Mutating a minibinder against ribosomal protein uS19

The target is small ribosomal subunit protein uS19.

Target sequence: MPEFMIRGYTLDQLKSMSIEEFAQKVADSRTRRTLLRRLKIGFPPEWENFYRKCYLQLQGKYKKTIKTHAREIIILPSIVGAKVGVYNGKEFVEFEIKPEMIGRRLGEFVHTTKKVQHSAPGIGASKSSKFMKAKK

Starting minibinder sequence: SRELARLFLELLREVLRSGLRLSKKQIRRAAAKIFRQYPRAGVMAGETLIGYVKDPKKSPRELLREFFRAVRQ

Structure prediction before any mutation:
Amino acid sequence: MPEFMIRGYTLDQLKSMSIEEFAQKVADSRTRRTLLRRLKIGFPPEWENFYRKCYLQLQGKYKKTIKTHAREIIILPSIVGAKVGVYNGKEFVEFEIKPEMIGRRLGEFVHTTKKVQHSAPGIGASKSSKFMKAKK
Amino acid sequence: SRELARLFLELLREVLRSGLRLSKKQIRRAAAKIFRQYPRAGVMAGETLIGYVKDPKKSPRELLREFFRAVRQ
Repeated sequence: MPEFMIRGYTLDQLKSMSIEEFAQKVADSRTRRTLLRRLKIGFPPEWENFYRKCYLQLQGKYKKTIKTHAREIIILPSIVGAKVGVYNGKEFVEFEIKPEMIGRRLGEFVHTTKKVQHSAPGIGASKSSKFMKAKK
Repeated sequence: SRELARLFLELLREVLRSGLRLSKKQIRRAAAKIFRQYPRAGVMAGETLIGYVKDPKKSPRELLREFFRAVRQ
């Protein structure tokens, strides 16, 4: 297999790490803090169910795309290769977990449409009541 | 790894102590202790022991070997 590496660790090494090892040795500071806290307090049931389904899918025992609304789930090395769907506010965006995604959150790979954004007067325009009336 | 083997064998002892009466849900809940540190291993431990309860013919060594093979997949 081609050698993918993060911080000198191969994918096989990353997959063998405990969550604590991954957090300490590989994750950035924010992800590390989150994972260490979750190890102490526990993971939300939605995170646990998501990971469980990922592992079963990788074993061939779960055939469906694994859908979740939880954009904040952290991508562990052990779920690389899973086919997932992440809710963007309107629909589930489906993608395959790639090695380059390790340590990031599911929501980073799903753009939010926030309804119909291309008709919003967001860039370069303000709500009509706010334009320059602040000057006397 | 030795920690994974120890954790799996502890789970096996819990299943045996129950008289092989644990449900799938109970086995998966018991495996959550492994899941907290080793998510893949925790899932595979649960699935391995669910299979054992259904057909309890394998030795602890065979179960441990099956477990590590599943984790490595």

Every structure and outcome here comes from computed predictions of the interface, and none from measurement.

What does glutamine in place of the binder's Val43 do to the strength of the complex?

Prediction: It weakens it. The mutation trades a small hydrophobic side chain in helix 3 for a longer, polar one. Neither the starting design nor the variant can be placed reliably on the target, so no contact explains the loss. The starting design remains the parent sequence, the best so far and the one on which each mutation is made.

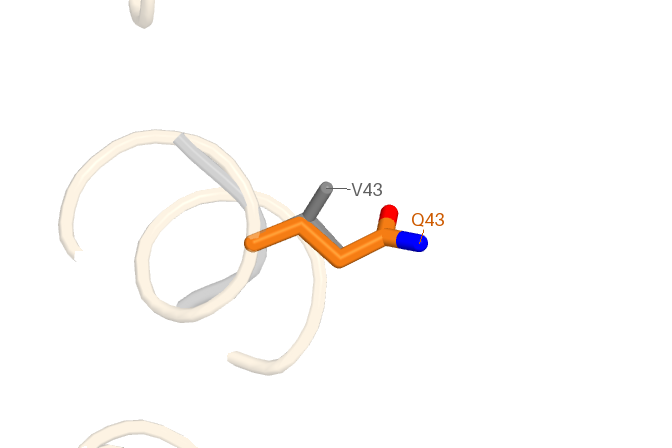
Glutamine in place of binder Val43, with the old side chain gray and the new one orange; target residues, blue in these close-ups, are too distant to appear here. Here and below, any dashes link polar atoms that lie close in one sampled model; a bond that most other predictions lack is treated as absent in the text.

Would tyrosine in place of the binder's Phe35 tighten or loosen the grip on the target?

Prediction: Loosen it. Tyrosine keeps the aromatic ring at this helix 2 position and adds a hydroxyl. The binder's placement is uncertain with either ring, so we cannot say what the hydroxyl meets. Phe35 stays.

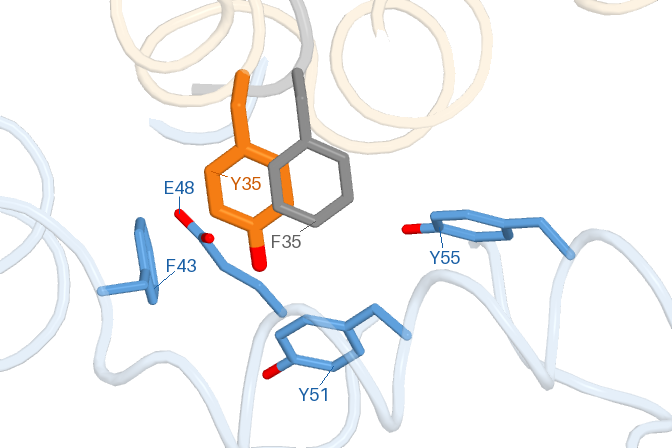
Tyrosine in place of binder Phe35, with target Phe43, Glu48, Tyr51 and Tyr55.

Is the binder with isoleucine in place of Phe35 an improvement over the parent sequence?

Prediction: No, it's a step backward. Isoleucine is still hydrophobic, but smaller and branched close to the backbone. Both replacements fare worse, which suggests that phenylalanine suits this spot, though there is again no dependable model of the complex to show why.

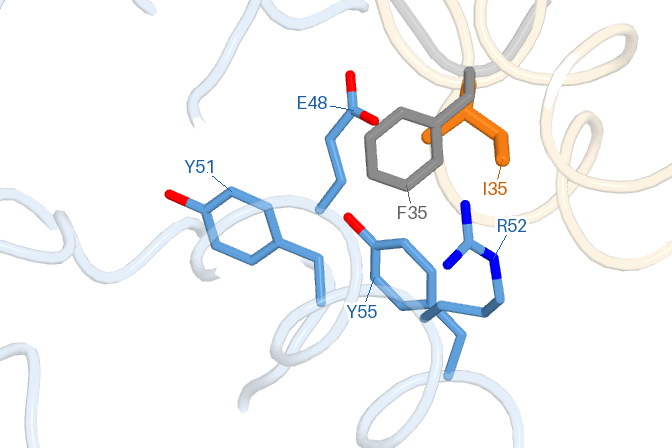
Isoleucine in place of binder Phe35, with target Glu48, Tyr51, Arg52 and Tyr55.

Is methionine in place of the binder's Glu47 deleterious to binding?

Prediction: Yes, it is deleterious. Helix 3 loses a negative charge and gains a flexible, nonpolar side chain. Neither version docks convincingly, so this round cannot tie the loss to a target residue. The parent sequence keeps its glutamate.

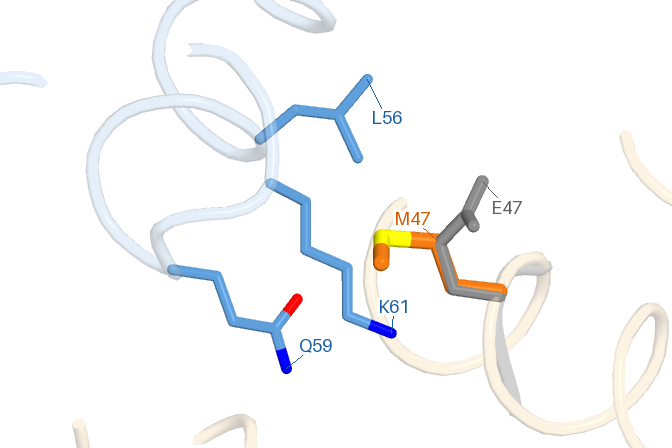
Methionine in place of binder Glu47, with target Leu56, Gln59 and Lys61.

Is the binder with leucine in place of Val43 going to bind the target worse?

Prediction: Yes, worse. Leucine is a little larger than valine and generally more at home in a helix, yet the binder still finds no clear resting place. Valine has now outperformed both a polar and a hydrophobic replacement, and it stays.

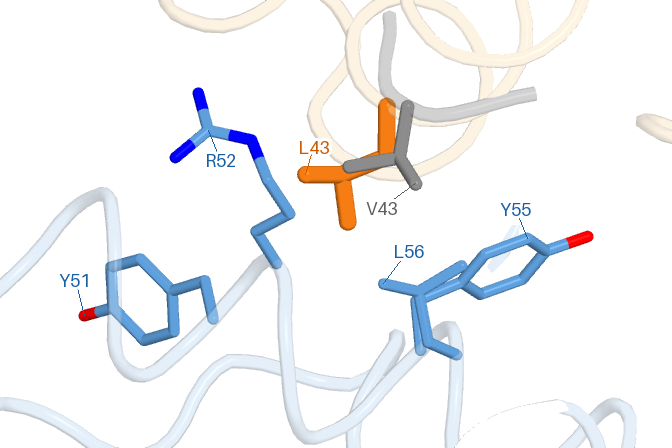
Leucine in place of binder Val43, with target Tyr51, Arg52, Tyr55 and Leu56.

Would the binder with asparagine in place of Gln37 and lysine in place of Met44 bind less well than the parent sequence?

Prediction: No, it would bind far better. A well-defined complex now appears. The binder's Asn37, in the loop between helices 2 and 3, makes a backbone-to-backbone hydrogen bond with target Ile19. Its side chain also hydrogen bonds to the backbone of target Ile19 and Glu20 and rests against target Leu39. Asparagine is one carbon shorter than glutamine, and its compact amide is well suited to pairing with exposed backbone groups at the start of a helix.

The binder's Lys44, in helix 3, only grazes target Gln59. The contacts make Asn37 the more obvious contributor, but the mutations arrive together and neither can take sole credit. Both enter the parent sequence.

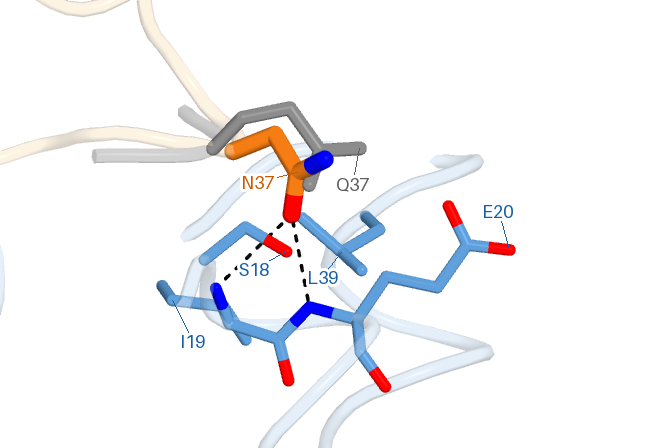
Asparagine in place of binder Gln37, with target Ser18, Ile19, Glu20 and Leu39.

What do serine in place of the binder's Arg2 and glutamine in place of its Arg40 do to the strength of the complex?

Prediction: They weaken it greatly. In the parent sequence, Arg2 in helix 1 has no lasting contact with the target, while Arg40 in helix 3 lies against target Tyr55. With both positive charges gone, the binder no longer has a reliable position. This round alone cannot apportion the blame, and the pair is dropped.

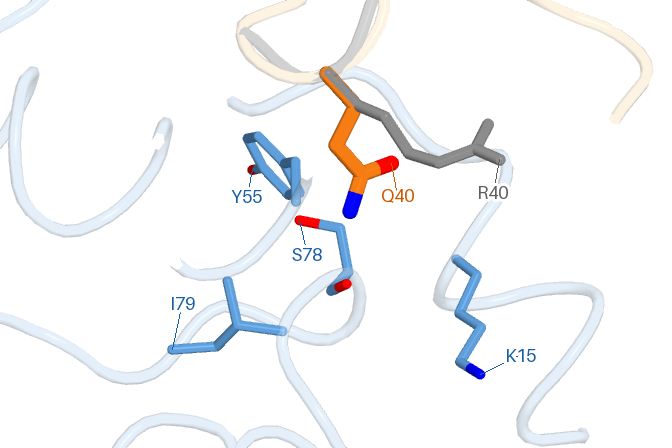
Glutamine in place of binder Arg40, overlaid on the parent complex, with target Lys15, Tyr55, Ser78 and Ile79.

Would lysine in place of the binder's Arg21 tighten or loosen the grip on the target?

Prediction: Loosen it. The swap preserves the positive charge at a loop position, and neither side chain touches the target consistently. The contacts offer no explanation, and Arg21 is retained.

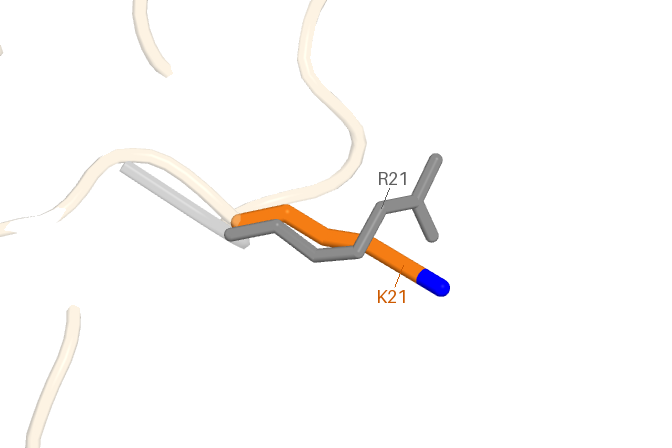
Lysine in place of binder Arg21, with no target residue near enough to draw.

Is the binder with tyrosine in place of Arg28 an improvement over the parent sequence?

Prediction: No, it's a large step backward. The binder's Arg28, in helix 2, sits against target Arg52, bringing two positive charges close together. Tyrosine would remove that repulsion, yet in this sequence it leaves the whole docking arrangement uncertain. Local chemistry does not account for the result, and the parent sequence is unchanged.

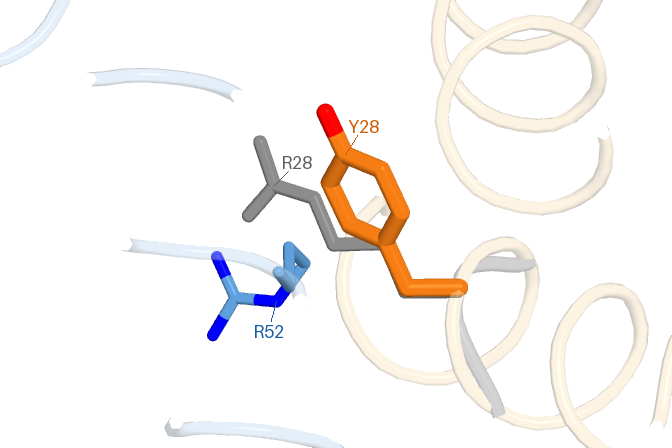
Tyrosine in place of binder Arg28, overlaid on the parent complex, with target Arg52.

Is glutamine in place of the binder's Arg40, on its own, deleterious to binding?

Prediction: No, it is advantageous. Gln40 lies against target Tyr55 as the arginine did, so that contact appears not to need a positive charge, and a shorter, neutral side chain may fit more comfortably. The result also implicates serine at binder position 2 in the earlier double mutation's loss, since nothing else separates the two variants. Gln40 joins the parent sequence.

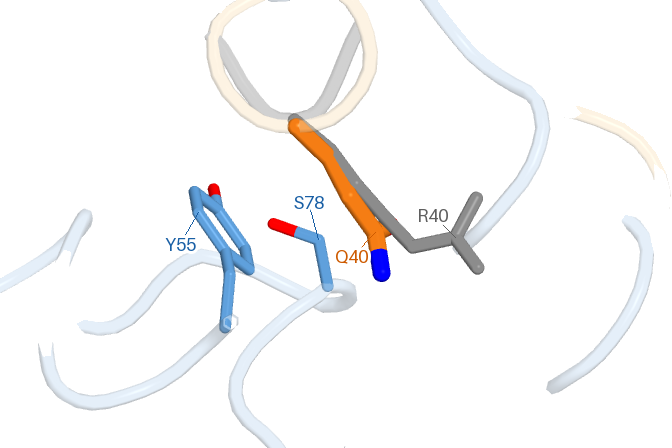
Glutamine in place of binder Arg40, with target Tyr55 and Ser78.

Is the binder with threonine in place of Asn37 going to bind the target worse?

Prediction: Yes, far worse. Asn37 holds the binder's loop against the backbone of target Ile19 and Glu20, and with threonine the complex loses its definition. Threonine can form hydrogen bonds too, but its hydroxyl probably cannot reproduce the reach and geometry of the amide. Asn37 stays.

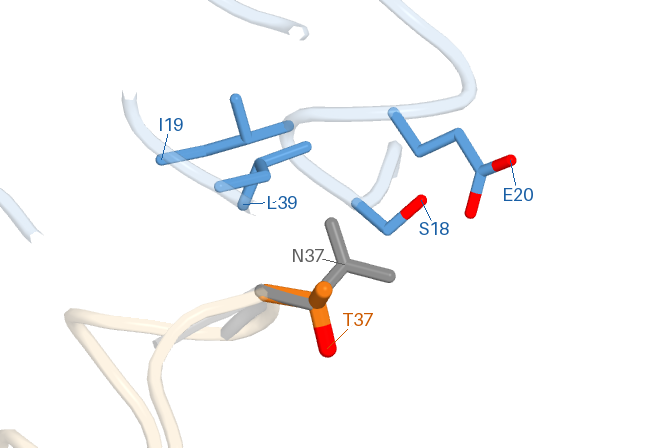
Threonine in place of binder Asn37, overlaid on the parent complex, with target Ser18, Ile19, Glu20 and Leu39.

Would the binder with glutamate in place of Lys24 bind less well than the parent sequence?

Prediction: Yes, much less well. Lys24, in helix 2, makes no persistent contact with the target, yet reversing its charge leaves the binder without a trustworthy placement. Longer-range electrostatics or an effect on the binder's own fold could be responsible, but direct contacts give no answer. The mutation is discarded.

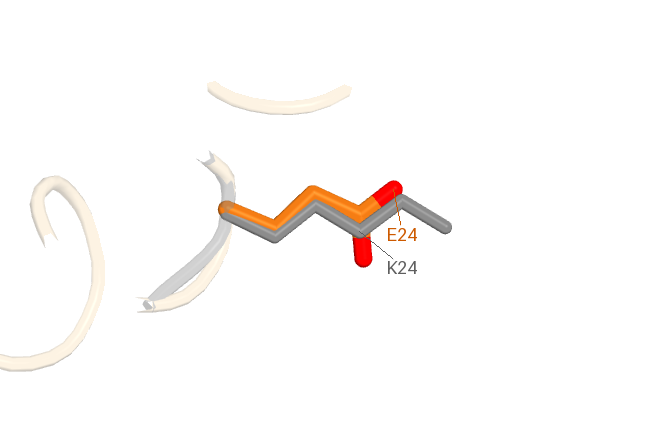
Glutamate in place of binder Lys24, overlaid on the parent complex, with no target residue near enough to draw.

What does arginine in place of the binder's Lys44 do to the strength of the complex?

Prediction: It weakens it sharply. Lys44 only brushes target Gln59, and arginine carries the same charge, but the variant no longer docks with any certainty. The broader guanidinium group may be hard to accommodate, although so light a contact hardly explains so large a loss. Lys44 is kept.

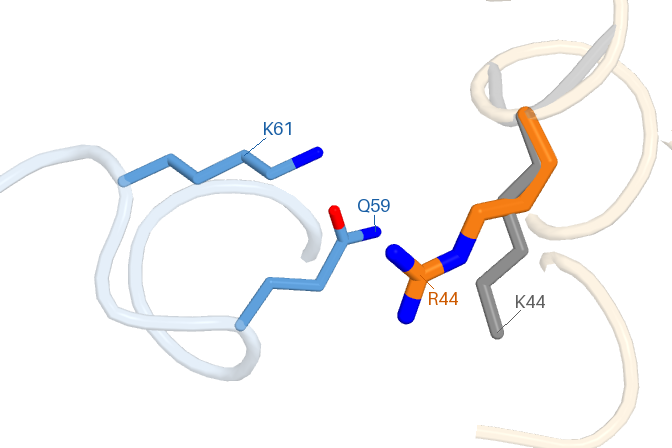
Arginine in place of binder Lys44, overlaid on the parent complex, with target Gln59 and Lys61.

Would glutamate in place of the binder's Ala32, together with phenylalanine in place of its Tyr38, tighten or loosen the grip on the target?

Prediction: Loosen it, by a lot. In the parent sequence, Ala32 in helix 2 just reaches target Glu48, and Tyr38 in the loop leans on target Ser18. One mutation puts a negative charge near another, and the second removes a hydroxyl next door to the binder's Asn37. Either could be costly, and the variant yields no dependable complex to inspect. Neither is carried forward.

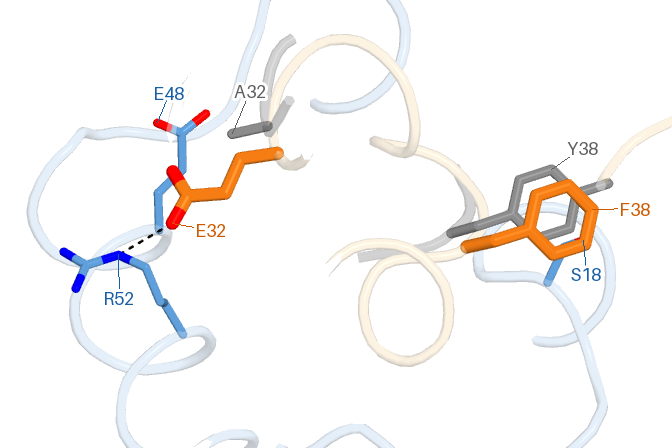
Glutamate in place of binder Ala32 and phenylalanine in place of binder Tyr38, with target Ser18, Glu48 and Arg52.

Is the binder with isoleucine in place of Asn37 an improvement over the parent sequence?

Prediction: No, it's a long way backward. Isoleucine has no side-chain group that can hydrogen bond to the backbone of target Ile19 and Glu20, and the binder's position again becomes unclear. Like threonine, it also branches close to the backbone, which may strain the loop. Both results suggest a need for asparagine's particular shape and amide, and Asn37 remains.

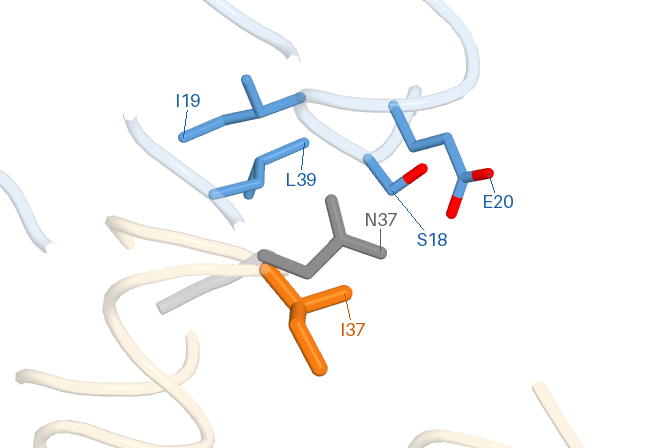
Isoleucine in place of binder Asn37, overlaid on the parent complex, with target Ser18, Ile19, Glu20 and Leu39.

Is tyrosine in place of the binder's Arg28 deleterious to binding in the current parent sequence?

Prediction: No, it is advantageous. Tyr28 keeps the packing against target Arg52 without setting one positive charge beside another, which plausibly explains the gain. The same mutation fares far worse when the binder has Arg40 instead of Gln40, so its benefit depends on the surrounding sequence in a way the contacts do not reveal. Tyr28 joins the parent sequence.

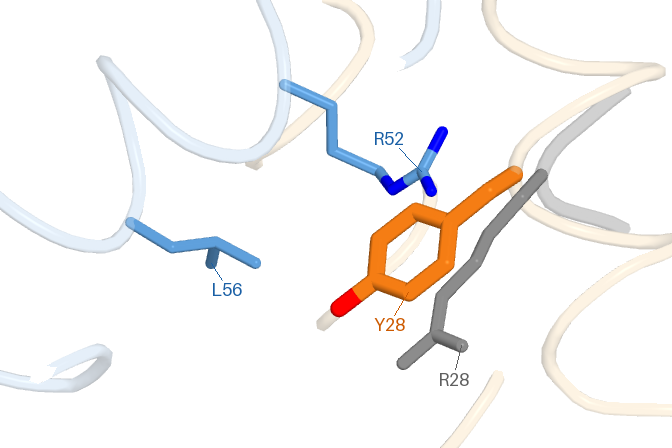
Tyrosine in place of binder Arg28, with target Arg52 and Leu56.

Is the binder with glutamate in place of Ala32, as a single mutation, going to bind the target worse?

Prediction: Yes, worse. In this parent sequence, Ala32 nestles against target Glu48. Glu32 keeps that contact and gains a salt bridge to target Arg52, but it also brings its negative charge close to that of Glu48. The repulsion, perhaps with the added bulk, seems to outweigh the new attraction. Ala32 stays.

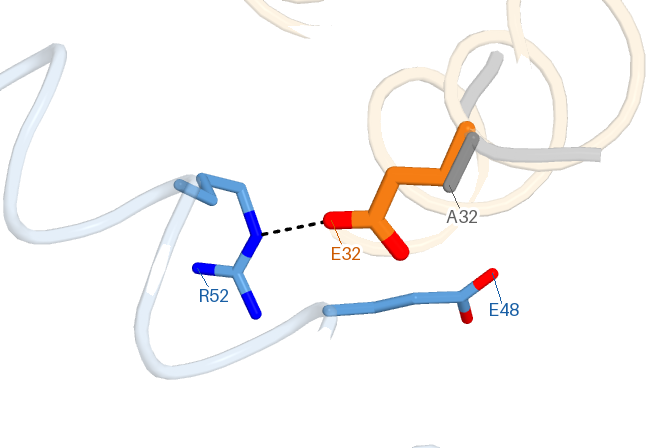
Glutamate in place of binder Ala32, with target Glu48 and Arg52.

The best design overall carries tyrosine in place of Arg28, asparagine in place of Gln37, glutamine in place of Arg40 and lysine in place of Met44. It is predicted to bind far better than the starting design, and its interface is modelled with confidence.

Final minibinder sequence: SRELARLFLELLREVLRSGLRLSKKQIYRAAAKIFRNYPQAGVKAGETLIGYVKDPKKSPRELLREFFRAVRQ

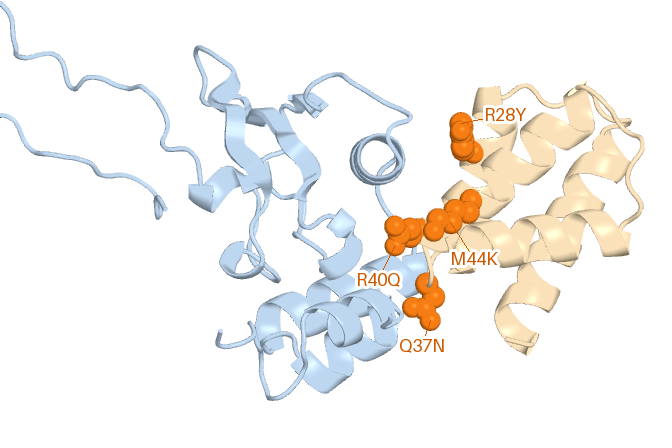
The whole final complex, with the target pale blue, the binder pale orange and the side chains that differ from the start as orange spheres.

So what does uS19 want from a binder? The predictions favor a loop that hydrogen bonds to the target's backbone. Asparagine at binder position 37 does this at target Ile19 and Glu20. Beside it, the binder's Arg36 hydrogen bonds to the backbone of target Leu39 and lies along that residue and target Gly42 and Phe43. The binder's Tyr38 meets target Ser18, and its Pro39 touches target Ile19 and Tyr55. Arg36 and Pro39 are never mutated, and Tyr38 never alone, so their roles rest on the modelled structure.

Along the target helix that runs through Glu48, Arg52, Tyr55 and Leu56, the predictions mostly favor uncharged partners. On the binder, these are a small alanine at 32 against Glu48, a neutral glutamine at 40 against Tyr55, an aromatic tyrosine at 28 against Arg52 once Gln40 is present, and a compact, hydrophobic valine at 43 against Arg52, Tyr55 and Leu56. A negative charge does suit binder position 47, where glutamate rests on target Leu56 and forms a salt bridge with target Lys61.

The predictions disfavor threonine or isoleucine at binder position 37, glutamate at 32 and arginine at 44, along with the replacements tried at 35, 43 and 47 in the starting design. They also favor keeping the binder's Arg2, Arg21 and Lys24, even though none of them is in regular contact with the target.